User: A phenylalanine, its ring carried on a helix among leucines and alanines, stands out at this site on an HTH arsR-type domain-containing protein from Actinomycetes. How does my 63-residue minibinder meet it?

Target: MSGYAVHMASRTSTELVHPDVADLDFATVLAALGDPVRLAIVARLADADPAVGLACTTFALPVSKSTQSGHFRTLREAGIIRQRDEGTRRYNSLRRTDLDARFPGLLTLAIPQGRKVIENWCER

Starting binder: SASDQLEELIRFALELIDIFRKQIKENGGDEKIPSREAKALFKFIKLIFDQFKDNIDDKDDDD

Backbone model:
């Protein structure tokens, strides 16, 4: 029965499951934004080219690599970011159009707060 | 200035509450605020308030 185990593993596709726009959940999105590291990630992505995104390795976050991976997973599963794998690199982009359509004004409020987090890190 | 930062905090809270109210109306009409959404809203506001409080305290450290 290795075929069923392999299909259940769905290694690549399961790890990058993104919620459909219609399934975005307001409480989940708010909770995902309620963390200074995740706000900083969102603010960095807001300044990037959404067609290109930013590779996970380009973020200089003041947390361990395992904690960083958890933050990206939380943002992806909430539907705030879209991830794609290219070779050995994972790129992240902000789902701004989707979030603006479902929760108008939310990202506009969140992004400046993330910039303040980044500024505080640089000042320390 | 501290008064400008306080005004920003108040404006942020009012706009966030407005977004929240529109979402609750869309999800359940005139129902009471669900616990999940209330917890998430509180955590977001607390995060921003903590940043405001740190900015007040940290400015004295630079002197």
């Amino acid at each position: 029965m290795s075929g069923y185990a392999v299909h259940m593993a769905s290694r690549t596709s399961t790890e990058l499951v993104h919620p459909d726009v219609a399934d975005l959940d307001f409480a989940t999105v708010l909770a995902a934004l309620g963390d200074p590291v995740r706000l900083a990630i969102v603010a960095r992505l807001a300044d990037a080219d959404p067609a290109v995104g930013l590779a996970c390795t380009t973020f200089a976050l003041p947390v361990s690599k395992s904690t960083q991976s958890g933050h990206f997973r939380t943002l992806r599963e909430a539907g705030i970011i879209r991830q794609r794998d290219e070779g050995t690199r994972r790129y992240n982009s902000l789902r701004r159009t989707d979030l603006d359509a479902r929760f108008p004004g939310l990202l506009t409020l969140a992004i400046p707060q993330g910039r303040k987090v980044i500024e505080n890190w640089c000042e320390r | 200035s501290a008064s400008d930062q306080l005004e920003e905090l108040i404006r942020f809270a009012l706009e966030l509450i407005d977004i929240f109210r529109k979402q609750i109306k869309e999800n359940g009409g005139d129902e009471k605020i669900p616990s999940r959404e209330a917890k998430a809203l509180f955590k977001f506001i607390k995060l921003i308030f903590d940043q405001f409080k740190d900015n007040i305290d940290d400015k004295d450290d630079d002197d």

Expert: That is the target's F26, touched by binder I19, F20 and Q23. The binder's first helix also covers target L109, while its second runs from target D25 across L30 and L33 to P36. Every structure and outcome here is a computed view of the interface, not a laboratory measurement.

User: What happens in a trial of Q23→A, F44→Y and I48→G?

Expert: The design ranks far worse, so the start remains the running best. Binder Q23 had hydrogen-bonded to the backbone of target R102, F44 lay against target L30, L33, L39 and A110, and I48 met target Q113. The variant cannot be placed reliably, and the effects cannot be separated.

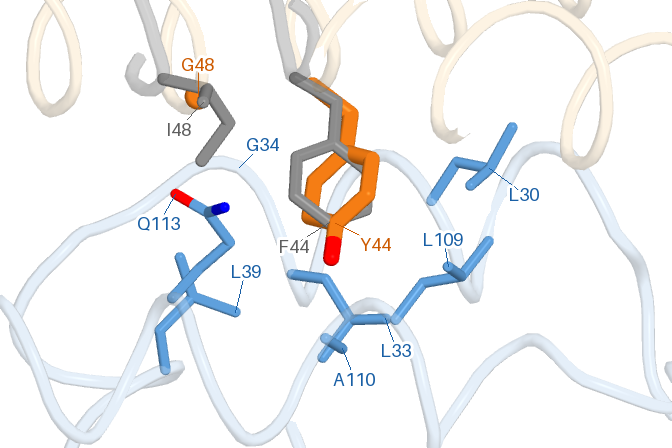
F44→Y and I48→G near target L30, L33 and Q113, with old side chains gray, new ones orange and target residues blue. Throughout, dashed lines are the polar contacts of just the one model drawn; the discussion ignores those that don't recur across predictions.

User: What about F44→L alone?

Expert: It is predicted to bind more tightly and becomes the running best. Of the phenylalanine's partners, leucine keeps only target L33. Contacts alone don't explain the gain, though a smaller nonpolar side chain may let the second helix settle more comfortably.

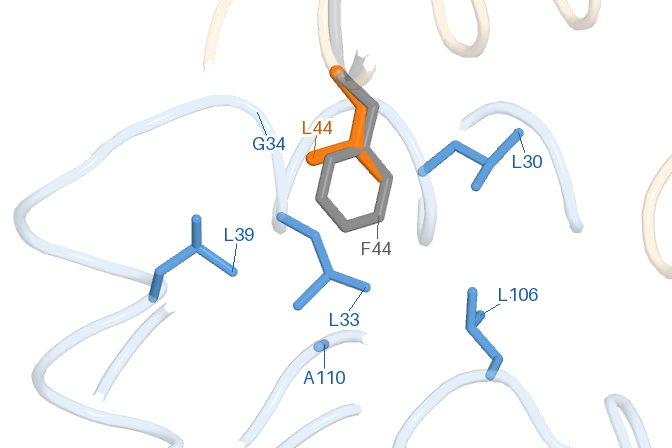
F44→L beside target L30, L33, L39 and A110.

User: With L44 in place, what do E15→L, L16→D and R36→Q do?

Expert: Computed binding goes down sharply, leaving no dependable pose. Binder E15 and L16 had rested on target L109, and R36 formed a salt bridge with target D25. Burying an aspartate or losing that bridge could each be costly. None is kept.

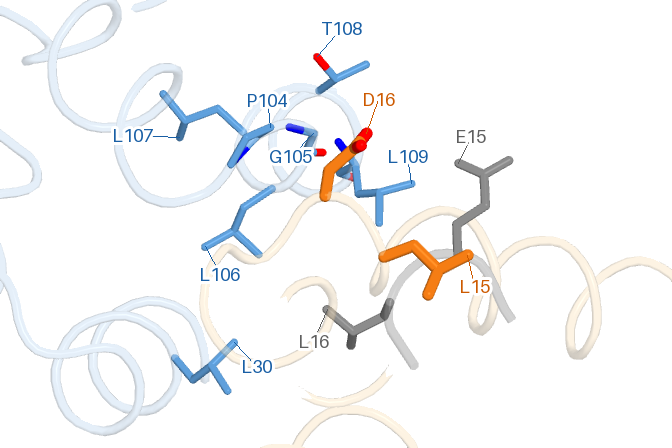
L16→D and E15→L, laid onto the earlier pose, near target L106 and L109.

User: And L16→V by itself?

Expert: It too is predicted to bind far more weakly and is dropped. Leucine had reached target L109, whereas the valine variant finds no clear placement. Valine is shorter and less suited to helices, so being nonpolar is apparently not enough here.

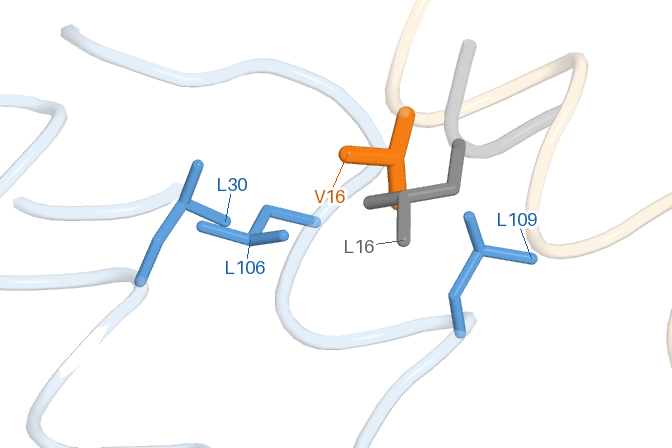
L16→V, laid onto the earlier pose, with target L30, L106 and L109.

User: How do I19→F, E37→M and I48→Y fare?

Expert: They rank far worse, and the running best stands. Binder I19 had touched target F26 and G105, E37 target A27, and I48 target Q113. The new rings may crowd the interface, but the modelled arrangement is too uncertain to tell.

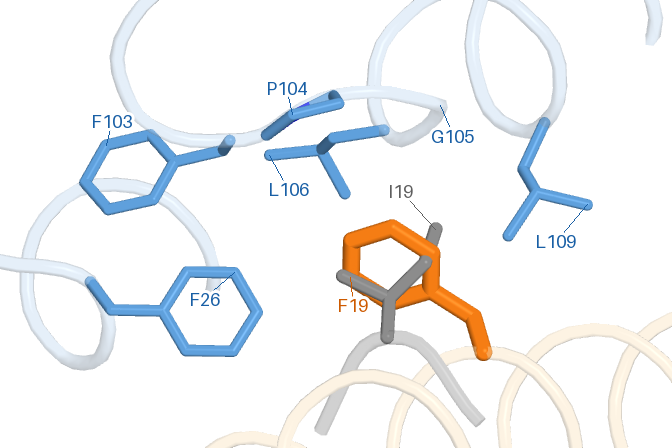
I19→F near target F26, F103 and G105.

User: What comes of E15→T, L41→M and Q51→K?

Expert: The set is computed to be strongly unfavorable and is discarded. Binder T15 still meets target L109, M41 presses on target L30 where leucine only grazed it, and K51, like the glutamine, just brushes target Q113 and V117. Binder A40 loses target A31, but such small changes don't explain so large a drop.

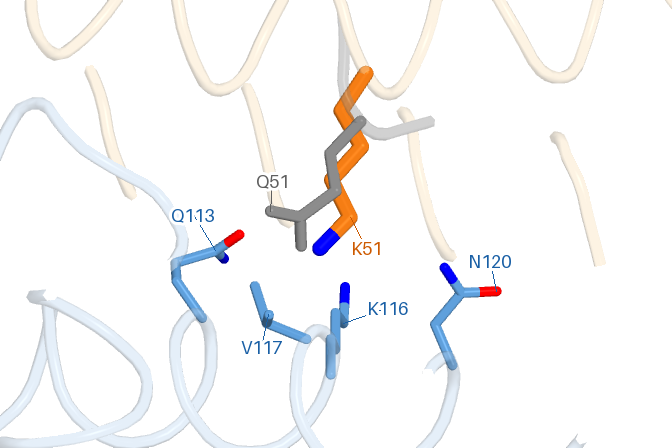
Q51→K near target Q113, K116 and V117.

User: Suppose the mutations are E8→M, R36→F and Q51→N?

Expert: They are predicted to weaken binding greatly and are not kept. Binder E8 and R36 had paired with the opposite charges of target K116 and D25, while Q51 hardly reached the target. Removing those salt bridges may be why no convincing pose emerges.

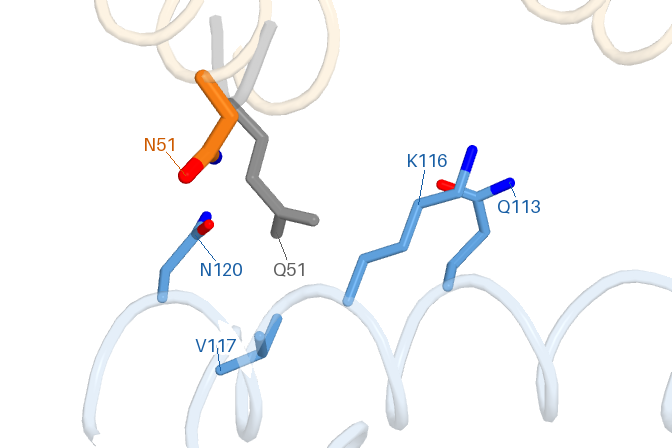
Q51→N, laid onto the earlier pose, near target Q113 and V117.

User: What about E15→L, R36→L and F52→S?

Expert: This trial ranks far worse, with the binder's position unresolved, so nothing carries forward. Binder E15 had touched target L109, and F52 had no lasting partner. Leucine cannot replace R36's salt bridge to target D25 or hydrogen bond to target T28, a plausible but unisolated cause.

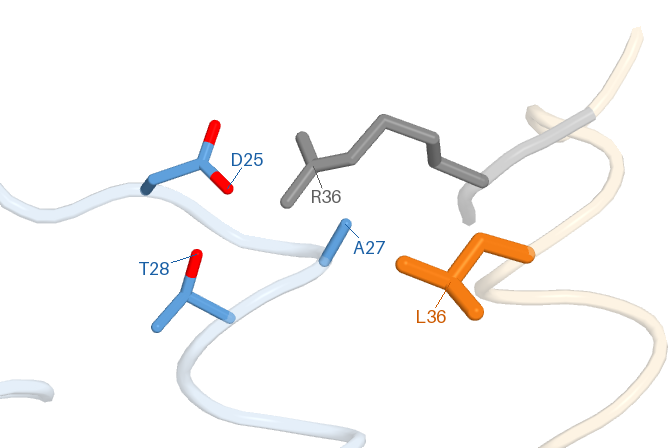
R36→L, laid onto the earlier pose, with target D25, A27 and T28.

User: What does F20→Y do?

Expert: Computed binding is essentially unchanged, and the running best stays. Either ring rests on target F26, so the added hydroxyl seems tolerated without contributing much.

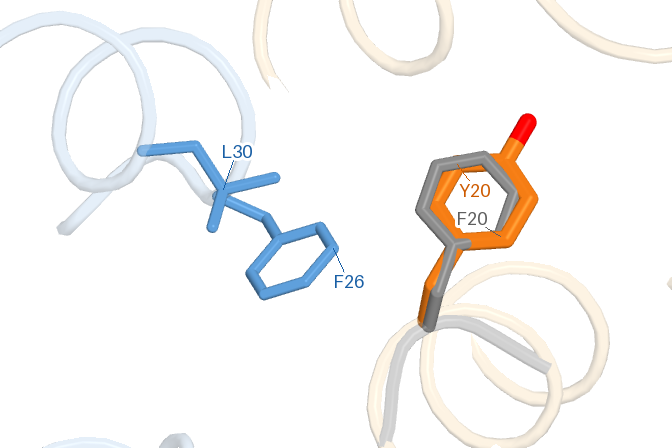
F20→Y beside target F26 and L30.

User: And F12→A, R36→S and L41→W?

Expert: The variant is predicted to bind far more weakly and is set aside, with no trustworthy pose. Alanine removes the ring that covered target L109 and Q113, serine gives up the bridge to target D25, and tryptophan adds bulk near target L30. Any of these could contribute.

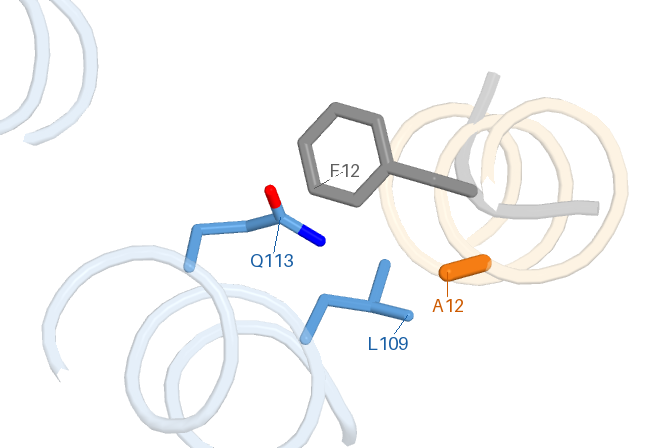
F12→A, laid onto the earlier pose, with target L109 and Q113.

User: How does F12→Y compare with the running best?

Expert: It ranks worse, so phenylalanine stays. Tyrosine still touches target L109 and Q113, leaving no explanation in the contacts. Its hydroxyl may be awkward to accommodate beside a nonpolar surface.

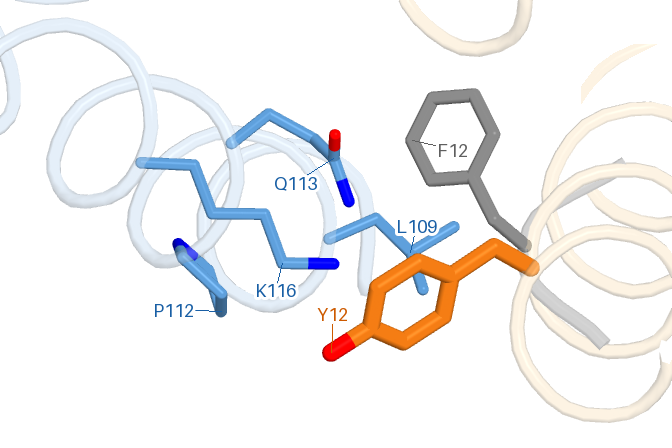
F12→Y near target L109, P112 and Q113.

User: What follows from F20→R, I24→V and L47→F?

Expert: Computed binding goes up, and all three join the running best. Binder F47 keeps leucine's contacts with target G34, D35 and P36 and adds L39, perhaps because a flat ring lies well over glycine and proline. Binder R20 still leans on target F26, and position 24 stays out of steady contact.

Elsewhere, binder I19 gains target P104, E37 gains target F26 and L41 gains target L30. Binder E8 loses its bridge to target K116, F12 leaves target Q113 and E15 leaves target L109. No single mutation can take the credit.

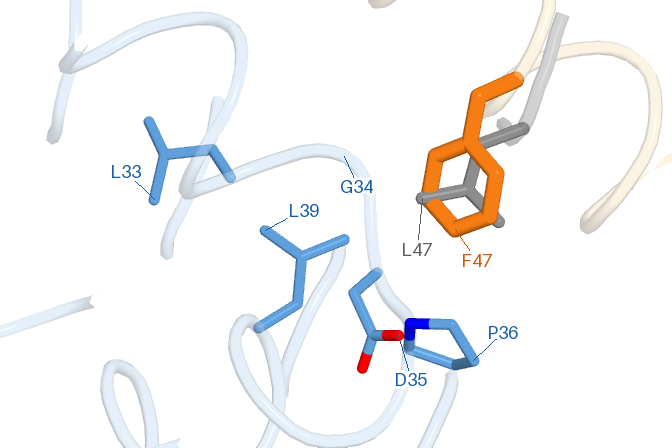
L47→F beside target G34, D35, P36 and L39.

User: On that design, what does L41→V do?

Expert: It is computed to be strongly unfavorable, so leucine stays. Valine keeps target L30 and even adds target F26, so lost contact is not the explanation. Its branching next to the backbone may suit the helix or the fit less well.

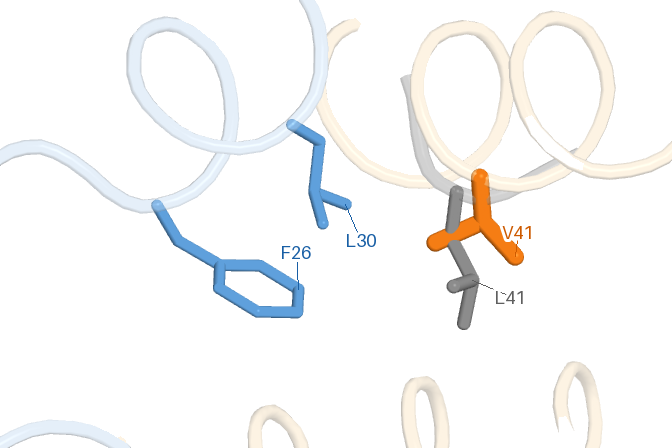
L41→V with target F26 and L30.

User: And L41→V together with R20→Y and D58→K?

Expert: That ranks worse than the running best and is not kept. Binder Y20 stays on target F26, V41 again meets target F26 and L30, and position 58 remains unengaged. The pose shifts, bringing binder I19 onto target F26 and F103 and breaking Q23's hydrogen bond to target R102. The drop is milder than with valine alone, so the companions may partly compensate.

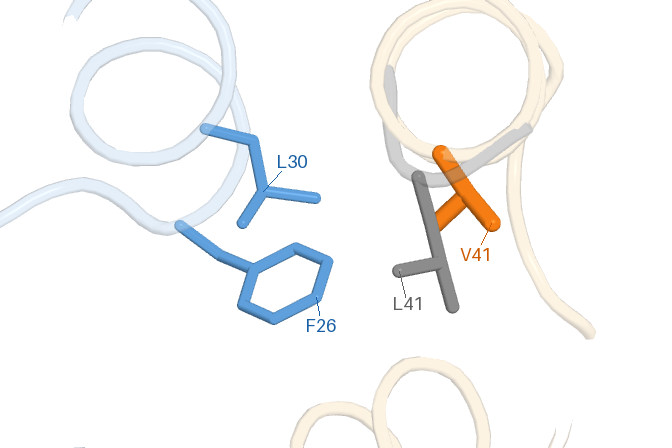
L41→V near target F26 and L30.

User: What about L14→P, E15→K and D61→A?

Expert: Computed binding goes down steeply, and the set is dropped. None of these binder positions touches the target consistently, before or after. Proline lacks the backbone hydrogen a helix needs, so disruption of the first helix is a reasonable guess.

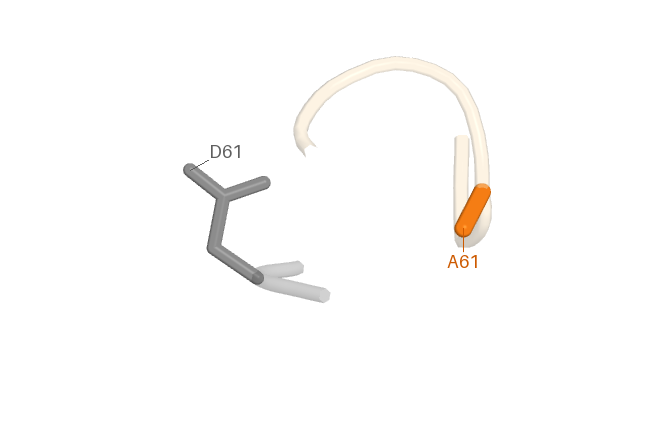
D61→A, with the old binder laid onto the new pose and no target residue near enough to draw.

User: How do F12→I, E15→K and E37→D fare?

Expert: They are predicted to strengthen binding and give a new running best. Binder I12 touches target G105 and T108 as well as the ring's old partner, L109. Binder K15 reaches target P104, where glutamate had no steady contact, and D37 remains on target F26, still near the like charge of target D25.

Binder Q5 also gains a hydrogen bond to target K116, L9 gains target L109 and L16 gains target F26, while F52 leaves target K116. The first helix may be better seated, though the credit belongs to the set.

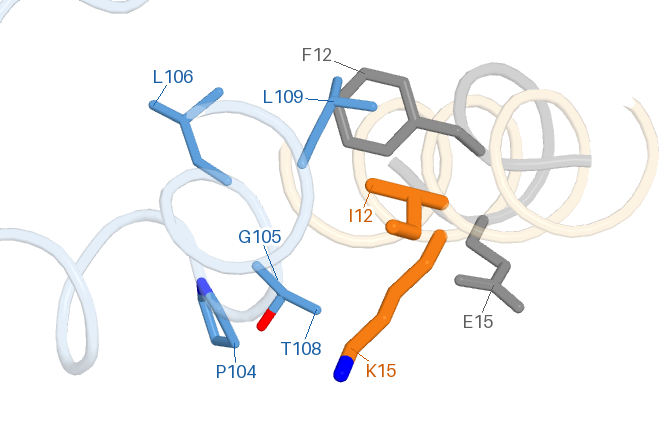
F12→I and E15→K near target P104, G105, T108 and L109.

User: From there, what do I12→W, L16→S and F47→Q do?

Expert: They rank far worse and are discarded, with no reliable placement. Binder L16 had nestled against target F26, F103 and L106, and F47 covered the patch around target P36. Polar replacements probably serve those surfaces poorly, and tryptophan may be too large for isoleucine's place by target G105.

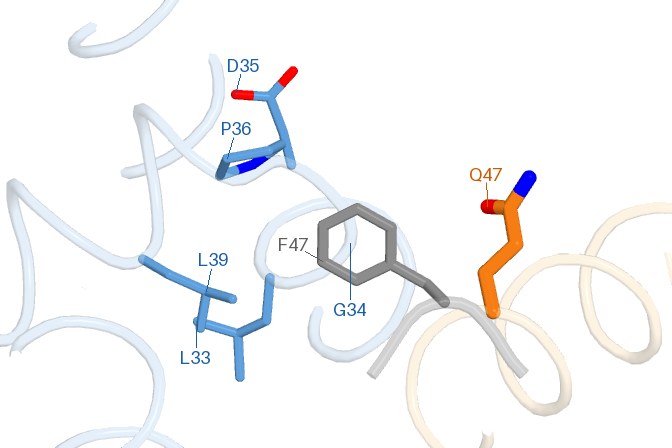
F47→Q beside target G34, D35, P36 and L39.

User: What about R20→K, Q23→K and N55→S?

Expert: The design ranks about the same, so the running best holds. Binder K20 keeps target F26 without arginine's closeness to the positive target R102, but K23 trades a backbone hydrogen bond for a like charge near that same residue. These effects may cancel. Binder S55 now grazes target K116, I33 gains target F26 and L16 loses target L106.

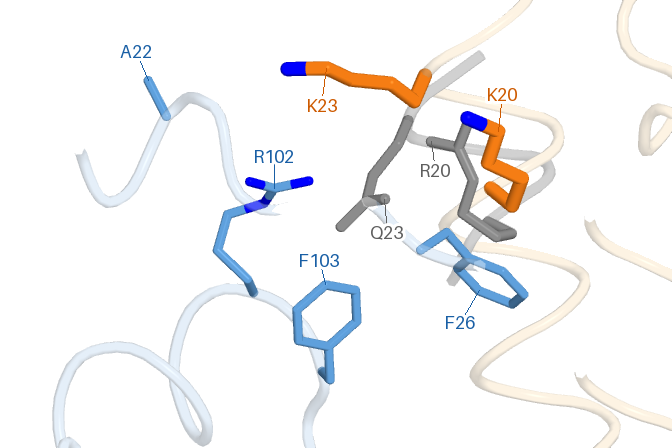
Q23→K and R20→K near target F26, R102 and F103.

User: And N55→E?

Expert: Computed binding stays level, and the mutation is not adopted. Glutamate forms a salt bridge with target K116 where asparagine had no regular partner. The attraction may only repay the cost of drawing both charges away from water.

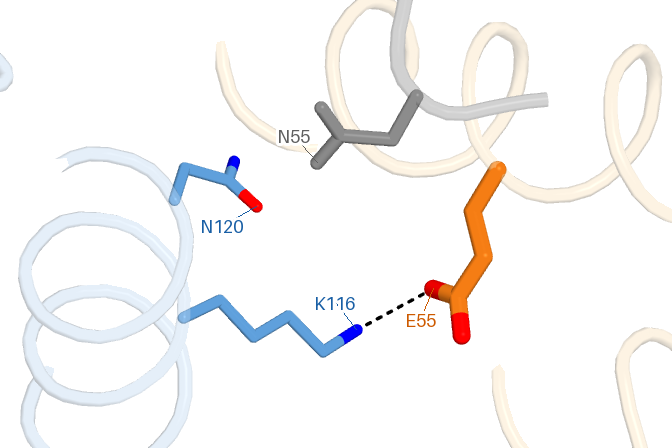
N55→E with target K116 and N120.

User: Which design comes out best overall?

Expert: The one carrying F12→I, E15→K, F20→R, I24→V, E37→D, F44→L and L47→F. It ranks far better than the start, and its interface is confidently predicted.

Final binder: SASDQLEELIRIALKLIDIRRKQVKENGGDEKIPSRDAKALFKLIKFIFDQFKDNIDDKDDDD

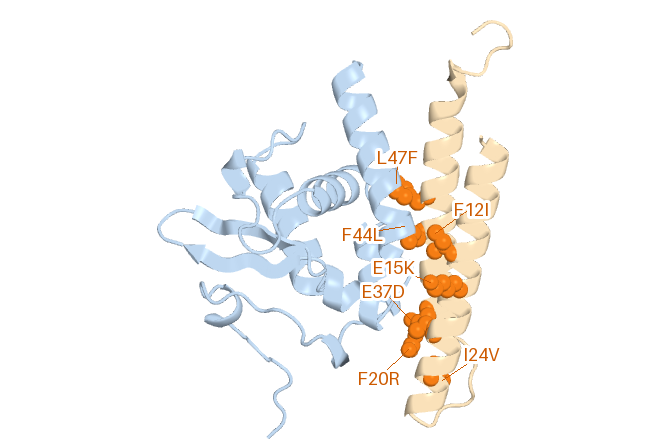
The whole final complex, with the target pale blue, the binder pale orange and side chains that differ from the start as orange spheres.

User: So what does this target want from a binder?

Expert: The predictions favor two helices presenting nonpolar side chains of well-matched size. On the first, binder L16 meets target F26, F103 and L106, while L9, I12 and I19 line the target stretch from P104 to L109. Binder position 20 is more permissive, meeting target F26 with either a ring or a long basic side chain. On the second helix, leucines at 41 and 44 suit target L30 and L33, F47 covers target G34, D35, P36 and L39, and I48 meets target L109 and Q113. Single mutations support leucine at 16, 41 and 44, whereas I12 and F47 are favored only as parts of sets.

Around this core, the best design retains binder R36's salt bridge to target D25 and Q23's hydrogen bond to the backbone of target R102. Every trial replacing R36 ranks far worse, though always alongside other mutations. The predictions argue against valine at binder 16 or 41 and tyrosine at 12 and, less directly, against polar residues at 16 or 47 and proline or glycine within the helices. They favor fit over added contacts, since an extra touch or salt bridge need not raise computed binding.